User: How does this nanobody sit on its target, a peptidylprolyl isomerase from Oceanospirillaceae?

Target: MSTLALHHILLKSPLLANDVMKELSLGADFAELASEYSACPSARQQGFAGYHNTDQLPAELLKALAGHDDESLYCGPVKTTFGYHILKVTDKPERTLLVDE

Starting design: EVQLVESGGGVVQPGGSLRLSCAASGFLSENTVMYWYRQAAGIERELIASIYYDGRAFYVDSVKGRFTISRDNSENTMYLQMNSLRAEDTGLYYCASADQGELFAPSEDGYYWGQGTLVTVSS

Co-folded model of the target and the binder:
């Protein structure tokens, strides 16, 4: 069990989600994209979605984070009932499966 | 379920100060985020500050440097210290909270909300 600080961008469209992922891969600033495009209230906090116990995350997000390549800064797009999430993991214990390294 | 009750609103002159309180009843987890929103007449409710269990806080630019949000986890109470009040700070101030599952949602509709406390800044 671990606690993660998570940022996300929530998008209503898979096409927009793919475009935002592309912009991120080209070096665009995550906080700016979250502020501009995210449909979640966390857009007002630059995409910061708070602290989460990993064993209590929505299953879709947990599965995506568990399979995430440590070399990539961003995880997604991940579909949930809310839409499409692009995740950024920023604060995590070094002893967890979901490591910030 | 959670119930939130705001207090501390009132009438104050420009440049004055007020301290708002939000008492929470029911269970709040370490992952619960608490918020202050305000609503001026004829305007949609706006977020002004948020605070996390560990004291990390966010502020909108219009209140940064003038307002301080704080949280007493042992008493399940959140505070908003409002200094250097201006006429445009007049409005109904709401306390809100969101549990972990609601933090990824596309709206605040699933948050718990208080009934609001009125702040009037006038000379």
């Amino acid at each position: 069990m671990s606690t993660l600080a998570l940022h996300h961008i929530l998008l209503k469209s898979p096409l927009l989600a793919n475009d935002v992922m592309k912009e991120l891969s080209l070096g665009a600033d995550f906080a700016e994209l979250a502020s501009e495009y995210s449909a979640c209230p966390s857009a007002r906090q630059q995409g910061f979605a708070g602290y989460h116990n990993t064993d209590q995350l929505p299953a879709e997000l947990l599965k995506a984070l568990a399979g995430h390549d440590d070399e990539s800064l961003y995880c997604g797009p991940v579909k949930t009932t809310f839409g499409y999430h692009i995740l950024k993991v920023t604060d995590k214990p070094e002893r967890t499966l979901l490591v910030d390294e | 379920e959670v119930q939130l009750v705001e207090s501390g609103g009132g009438v104050v002159q420009p440049g004055g100060s007020l301290r708002l309180s939000c008492a929470a009843s029911g269970f709040l987890s370490e992952n619960t985020v608490m918020y202050w929103y305000r609503q001026a007449a004829g305007i949609e409710r706006e977020l002004i500050a948020s605070i996390y269990y560990d004291g990390r806080a966010f502020y909108v630019d219009s209140v940064k440097g003038r307002f301080t949000i704080s949280r007493d986890n042992s008493e399940n109470t959140m505070y908003l210290q409002m200094n250097s009040l201006r006429a445009e700070d007049t409005g109904l101030y709401y306390c809100a909270s969101a549990d972990q599952g609601e933090l990824f949602a596309p709206s605040e509709d699933g948050y718990y909300w208080g009934q609001g406390t009125l702040v009037t800044v006038s000379s």

Model: All three binder loops take part, with residues numbered sequentially along each chain and not by an antibody scheme. In CDR1, Asn31 hydrogen-bonds to target Asn53. In CDR2, Tyr52, Asp54, Arg56 and Phe58 cover a patch around target Phe48 and Tyr51. CDR3 places Phe104 in a pocket lined by target Leu6, His8, Ala49, His52, Leu57, Pro58, Leu61 and Phe82. Every structure and outcome here is computed, with no measurement behind it.

User: What does Phe58Tyr do in the binder's CDR2?

Model: Predicted affinity is about the same. Both rings rest against target Gln45 and Phe48, so the added hydroxyl seems to be tolerated without contributing much. The binder keeps Phe58.

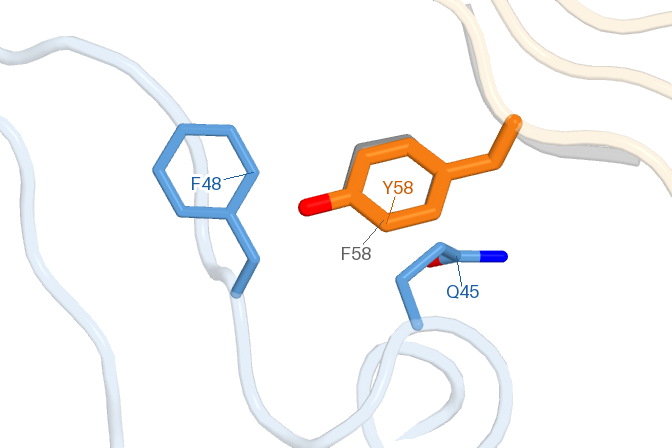
Phe58Tyr, with the old side chain in gray, the new one in orange, and target Gln45 and Phe48 in blue. Here and below, any dashes link polar atoms that lie close in one sampled model; some don't hold up in repeat predictions, and the text doesn't count them.

User: And Arg56Tyr, in the same loop?

Model: It is expected to hurt badly. Arginine lies against target Phe48 and hydrogen-bonds to target Tyr51, whereas the variant cannot be placed reliably. A rigid ring may be unable to follow the flexible arginine's path, and Arg56 stays.

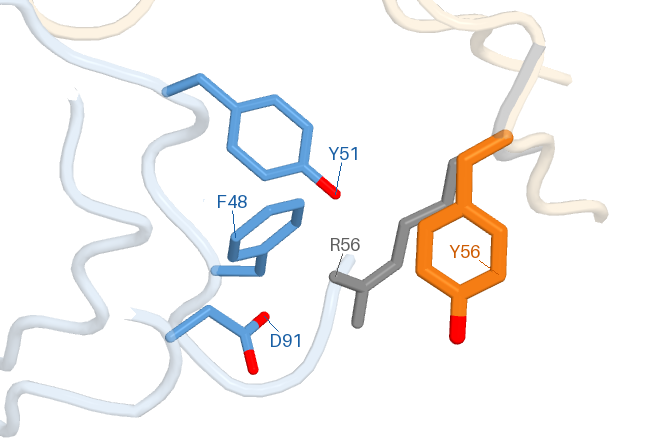
Arg56Tyr laid onto the earlier pose, beside target Phe48, Tyr51 and Asp91.

User: What about Ala105Gly in CDR3?

Model: This is a far poorer predicted binder. Alanine touches target Phe82, and with glycine no dependable pose emerges. Removing the methyl group may both cost that contact and loosen the loop, so the substitution is dropped.

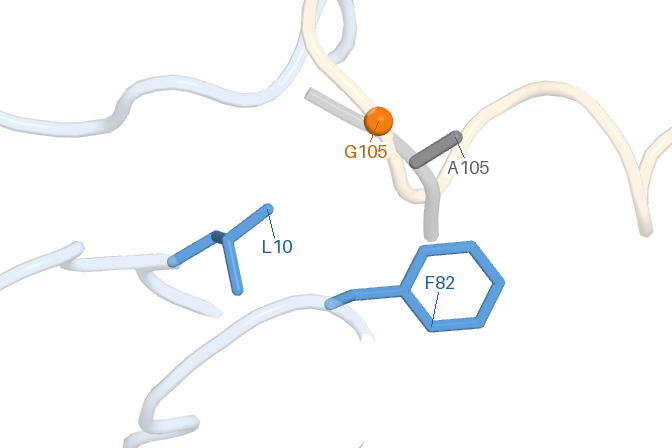
Ala105Gly with target Leu10 and Phe82.

User: How does Gln100Trp fare?

Model: Predicted affinity is much lower. This CDR3 glutamine leans on target Gln56 and hydrogen-bonds to its backbone. Tryptophan leaves the binding mode uncertain, perhaps because its bulky ring cannot reproduce that polar fit. Gln100 is retained.

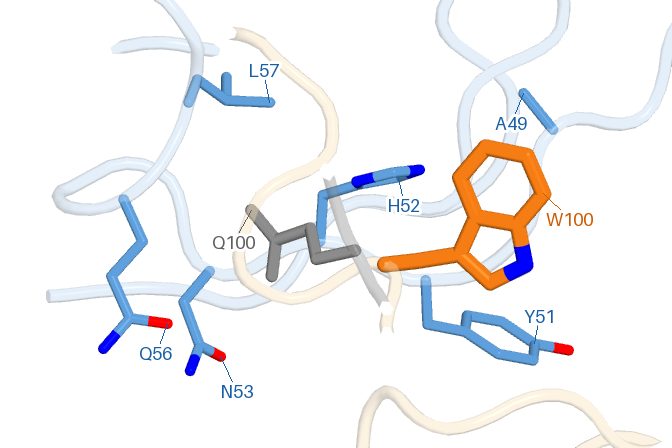
Gln100Trp overlaid on the earlier pose, near target His52, Asn53 and Gln56.

User: What happens with Phe104Tyr?

Model: It is predicted to diminish binding sharply. Phenylalanine occupies the pocket around target Leu6, Leu61 and Phe82, but the tyrosine variant has no trustworthy placement. Burying a hydroxyl in largely nonpolar surroundings is probably costly, and the starting design stands.

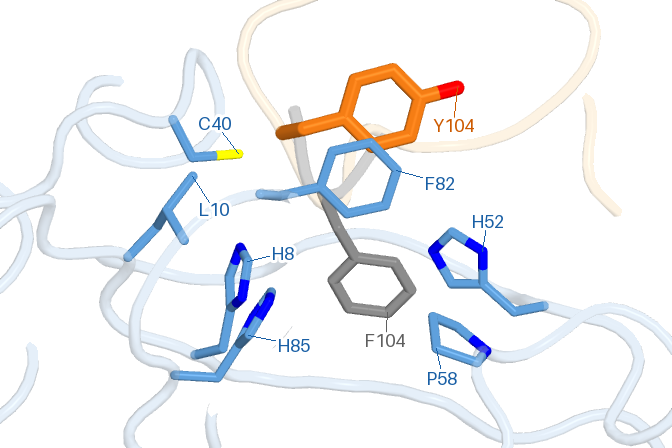
Phe104Tyr among target His8, His52, Pro58, Phe82 and His85.

User: And Arg56Leu?

Model: This too is expected to hurt greatly, and is discarded. Leucine's side chain cannot replace arginine's hydrogen bond to target Tyr51, and the complex becomes poorly defined. With tyrosine also disfavored, a hydrophobic surface beside target Phe48 seems insufficient.

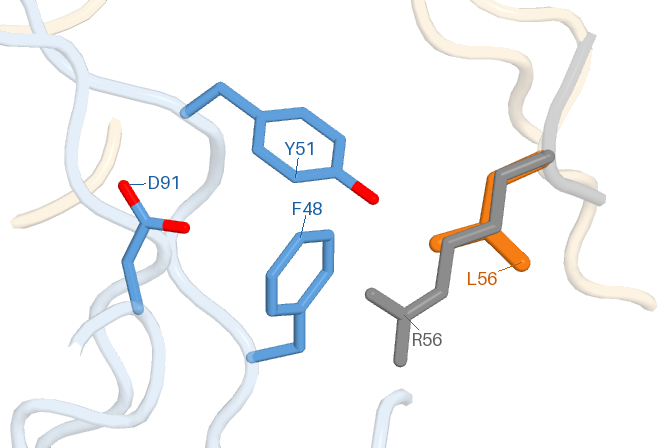
Arg56Leu with target Phe48, Tyr51 and Asp91.

User: What does Asp54Tyr do?

Model: It makes a much poorer predicted binder. The short CDR2 aspartate hydrogen-bonds to target Tyr51, while the variant finds no convincing pose. A large neutral ring probably cannot keep that geometry, so Asp54 remains.

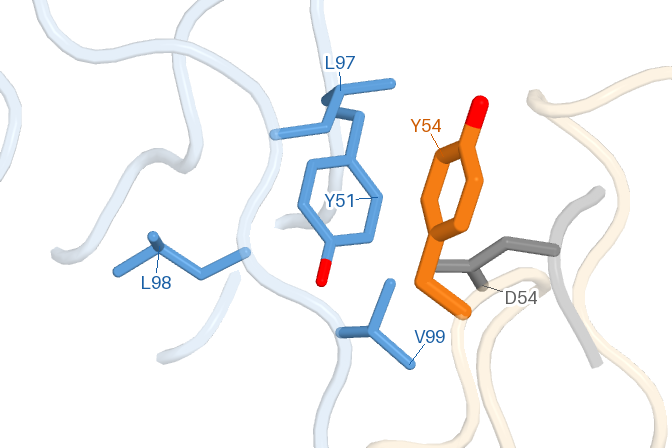
Asp54Tyr near target Tyr51, Leu97, Leu98 and Val99.

User: How about Asn31Tyr in CDR1?

Model: It is predicted to boost binding. Asparagine offers a hydrogen bond to target Asn53. Tyrosine instead hydrogen-bonds to target Thr3 and spreads across target Thr3, Tyr51, His52 and Asn53, while binder Gln100 also gains contact with that asparagine. The ring appears to cover these strand residues while holding a polar tip at the right distance. This becomes the best design so far.

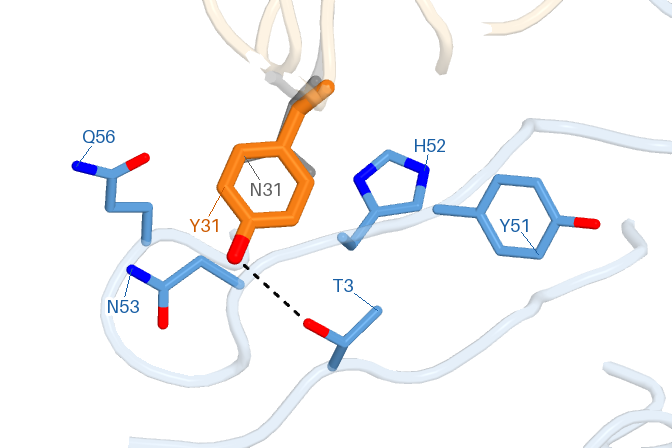
Asn31Tyr with target Thr3, Tyr51, His52 and Asn53.

User: From that design, what does Tyr31Phe do?

Model: Predicted affinity is far lower. The ring still meets target Tyr51, His52 and Asn53, but both the hydrogen bond and the packing with target Thr3 disappear. Since only the hydroxyl is removed, it appears central to tyrosine's advantage. Tyr31 is kept.

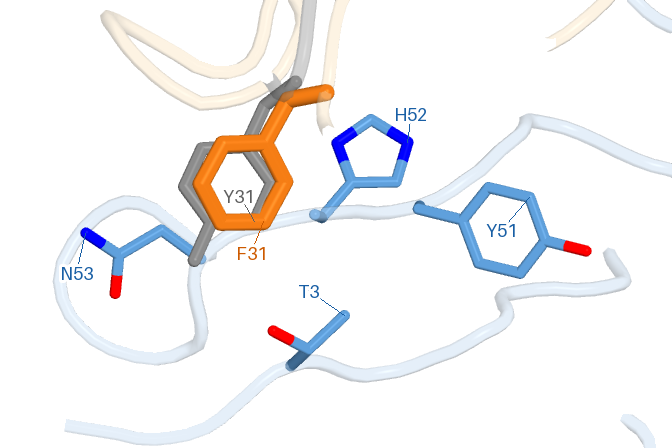
Tyr31Phe beside target Thr3, Tyr51, His52 and Asn53.

User: And Phe104Val?

Model: It is expected to hurt. Where phenylalanine reaches across the pocket, valine only grazes target Phe82, which suggests it is too small. Binder Leu103 picks up target His8 and Leu61, and binder Arg56 gains a hydrogen bond to target Tyr51 relative to the best design so far. However, binder Tyr31 loses its bond to target Thr3, and binder Gln100 and Ala105 lose their packing with target Asn53 and Phe82, respectively. Valine is not adopted.

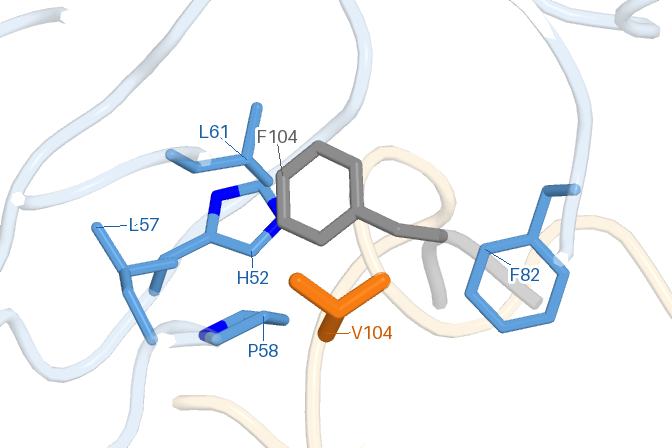
Phe104Val, with the old binder laid onto the new pose, near target His52, Pro58, Leu61 and Phe82.

User: What comes of Tyr31Trp?

Model: It is predicted to diminish binding severely. Tyrosine's fit against target Thr3 and Tyr51 through Asn53 gives way to an uncertain pose. Tryptophan is larger and lacks the hydroxyl, so aromatic character alone again seems inadequate. Tyr31 stays.

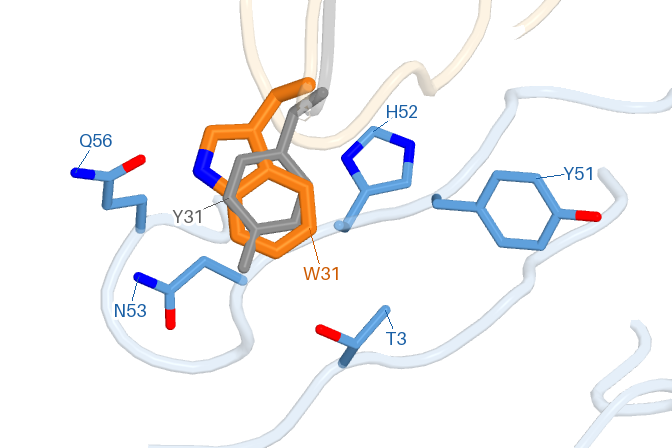
Tyr31Trp superposed on the earlier pose, with target Thr3, Tyr51, His52 and Asn53.

User: What about Phe58Asn?

Model: The result is a far poorer predicted binder, and it is set aside. Phenylalanine covers target Gln45 and Phe48, whereas the asparagine variant cannot be positioned with confidence. A small polar amide probably replaces little of the ring's surface.

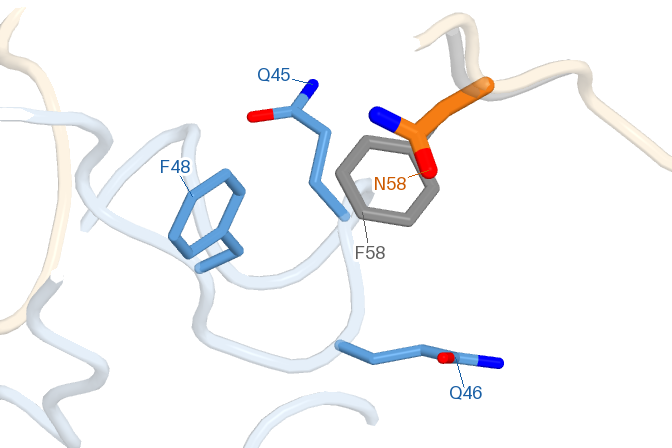
Phe58Asn laid onto the earlier pose, beside target Gln45, Gln46 and Phe48.

User: And Phe58Thr?

Model: Predicted affinity is lower. Threonine loses target Phe48 and only brushes target Gln45, and a new salt bridge from binder Glu108 to target Arg44 does not make up the difference. The trials at this position suggest a need for an aromatic ring, and Phe58 remains.

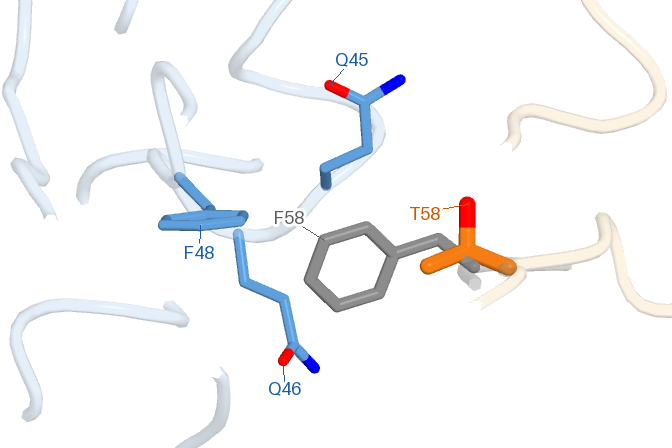
Phe58Thr with target Gln45, Gln46 and Phe48.

User: How does Ser107Asn in CDR3 fare?

Model: Predicted binding is essentially unchanged. Serine and asparagine are both small and polar, and each only skims target Pro41. The best design so far keeps serine.

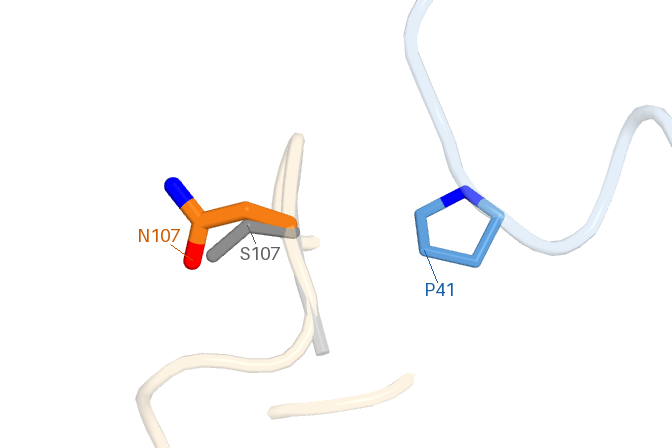
Ser107Asn next to target Pro41.

User: What does Phe104Ile do?

Model: It is expected to help. Isoleucine keeps contact with target His8, Pro58 and Phe82 and adds target His85, while giving up target Leu6, Ala49, His52, Leu57 and Leu61. The contacts alone do not explain the gain. Its branched, nonpolar shape may fit the pocket more comfortably than a ring, with reach that valine lacks. The best design so far now carries Tyr31 and Ile104.

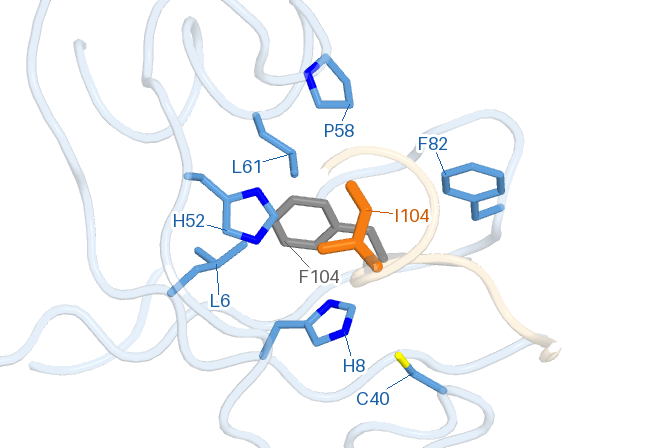
Phe104Ile among target Leu6, His8, Pro58, Leu61 and Phe82.

User: And Ile104Thr from there?

Model: Predicted affinity is much lower. Threonine retains only target Phe82, and the pose shifts. New hydrogen bonds link binder Glu30 to target Thr3, and binder Ser50 and Tyr52 to target Gln45. Meanwhile, binder Tyr52 loses its bond to the backbone of target Phe48, and binder Gln100 and Ala105 no longer rest on target Asn53 and Phe82. Threonine is probably too short and polar for the pocket, so Ile104 stays.

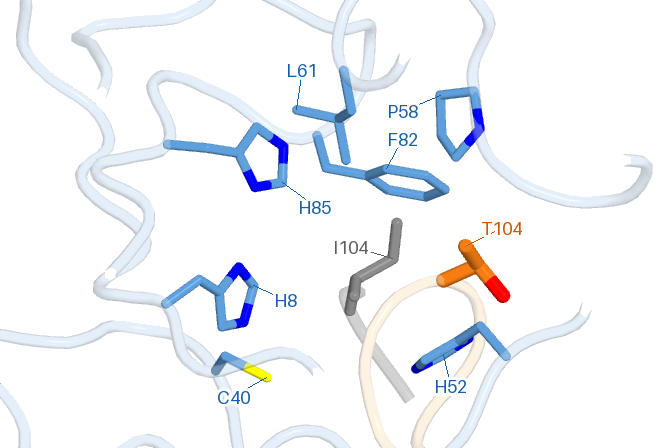
Ile104Thr with target His8, Pro58, Phe82 and His85.

User: What does Asp54Tyr do in this background?

Model: It is again expected to hurt badly. Aspartate here both touches and hydrogen-bonds to target Tyr51, and tyrosine leaves the pose unresolved. The same result in two backgrounds points to a local preference, and Asp54 is kept.

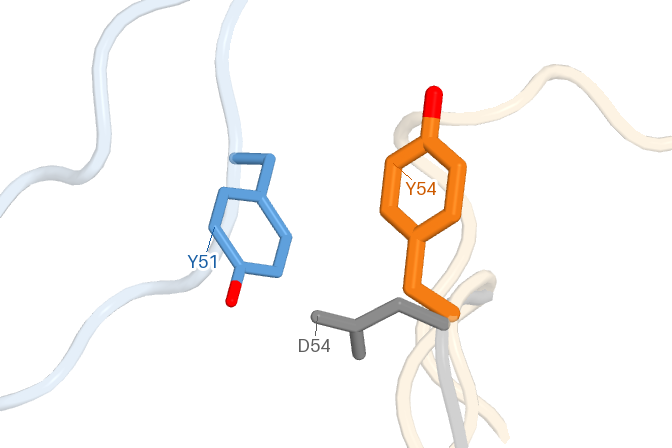
Asp54Tyr overlaid on the earlier pose, beside target Tyr51.

User: How about Ser107Leu?

Model: It gives a much poorer predicted binder. Serine hardly reaches target Pro41, so lost contacts do not explain why the variant has no reliable pose. As asparagine is tolerated, the loop may prefer a polar residue here. Ser107 remains.

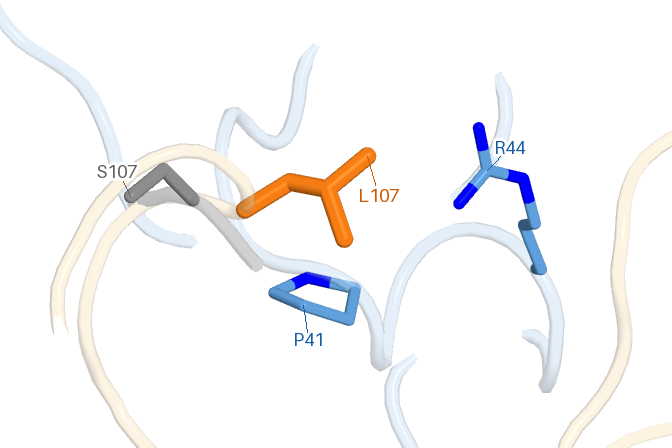
Ser107Leu near target Pro41 and Arg44.

User: What happens with Tyr52Phe in CDR2?

Model: Predicted affinity is higher, and the substitution is carried forward. The ring stays against target Phe48 and Gly50, trades target Tyr51 for Gln45, and gives up its hydrogen bond to the Phe48 backbone. Binder Ser50 now touches and hydrogen-bonds to target Gln45. Removing the hydroxyl may let this surface settle more closely, outweighing the lost bond.

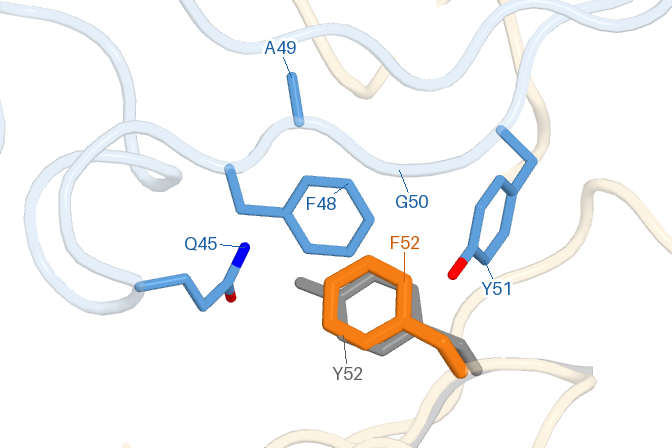
Tyr52Phe with target Gln45, Phe48, Gly50 and Tyr51.

User: Which design is best overall?

Model: The one combining Asn31Tyr, Tyr52Phe and Phe104Ile. It is a far better predicted binder than the start, with a confidently modelled interface.

Final design: EVQLVESGGGVVQPGGSLRLSCAASGFLSEYTVMYWYRQAAGIERELIASIFYDGRAFYVDSVKGRFTISRDNSENTMYLQMNSLRAEDTGLYYCASADQGELIAPSEDGYYWGQGTLVTVSS

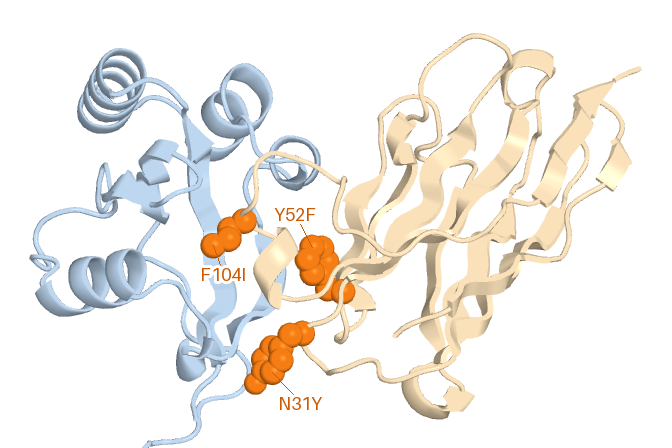
The whole final complex, with the target in pale blue, the binder in pale orange and the side chains that differ from the start as orange spheres.

User: What does this target want from a binder?

Model: The predictions favor a nonpolar side chain at binder position 104, facing target His8, Pro58, Phe82 and His85. Isoleucine does best of those tried, followed by phenylalanine. At binder position 31 they favor tyrosine, with its ring along target Tyr51 through Asn53 and its hydroxyl reaching target Thr3. Against target Gln45 and Phe48, they favor phenylalanine at binder position 52 and either phenylalanine or tyrosine at 58.

They also favor keeping the binder's supporting residues: Asp54 at target Tyr51, Arg56 at target Phe48, Gln100 at target His52 and Asn53, and Ala105 at target Phe82. Binder Leu103, Pro106 and Glu108 make contacts too, but no trial tests them.

In the binder, the predictions argue against small or hydroxyl-bearing residues at 104, phenylalanine or tryptophan at 31, small polar residues at 58, large rings at 54, 56 or 100, glycine at 105, and leucine at 56 or 107. An aromatic hydroxyl has to be judged site by site: it is favored at 31, neutral at 58, and disfavored at 52 and 104.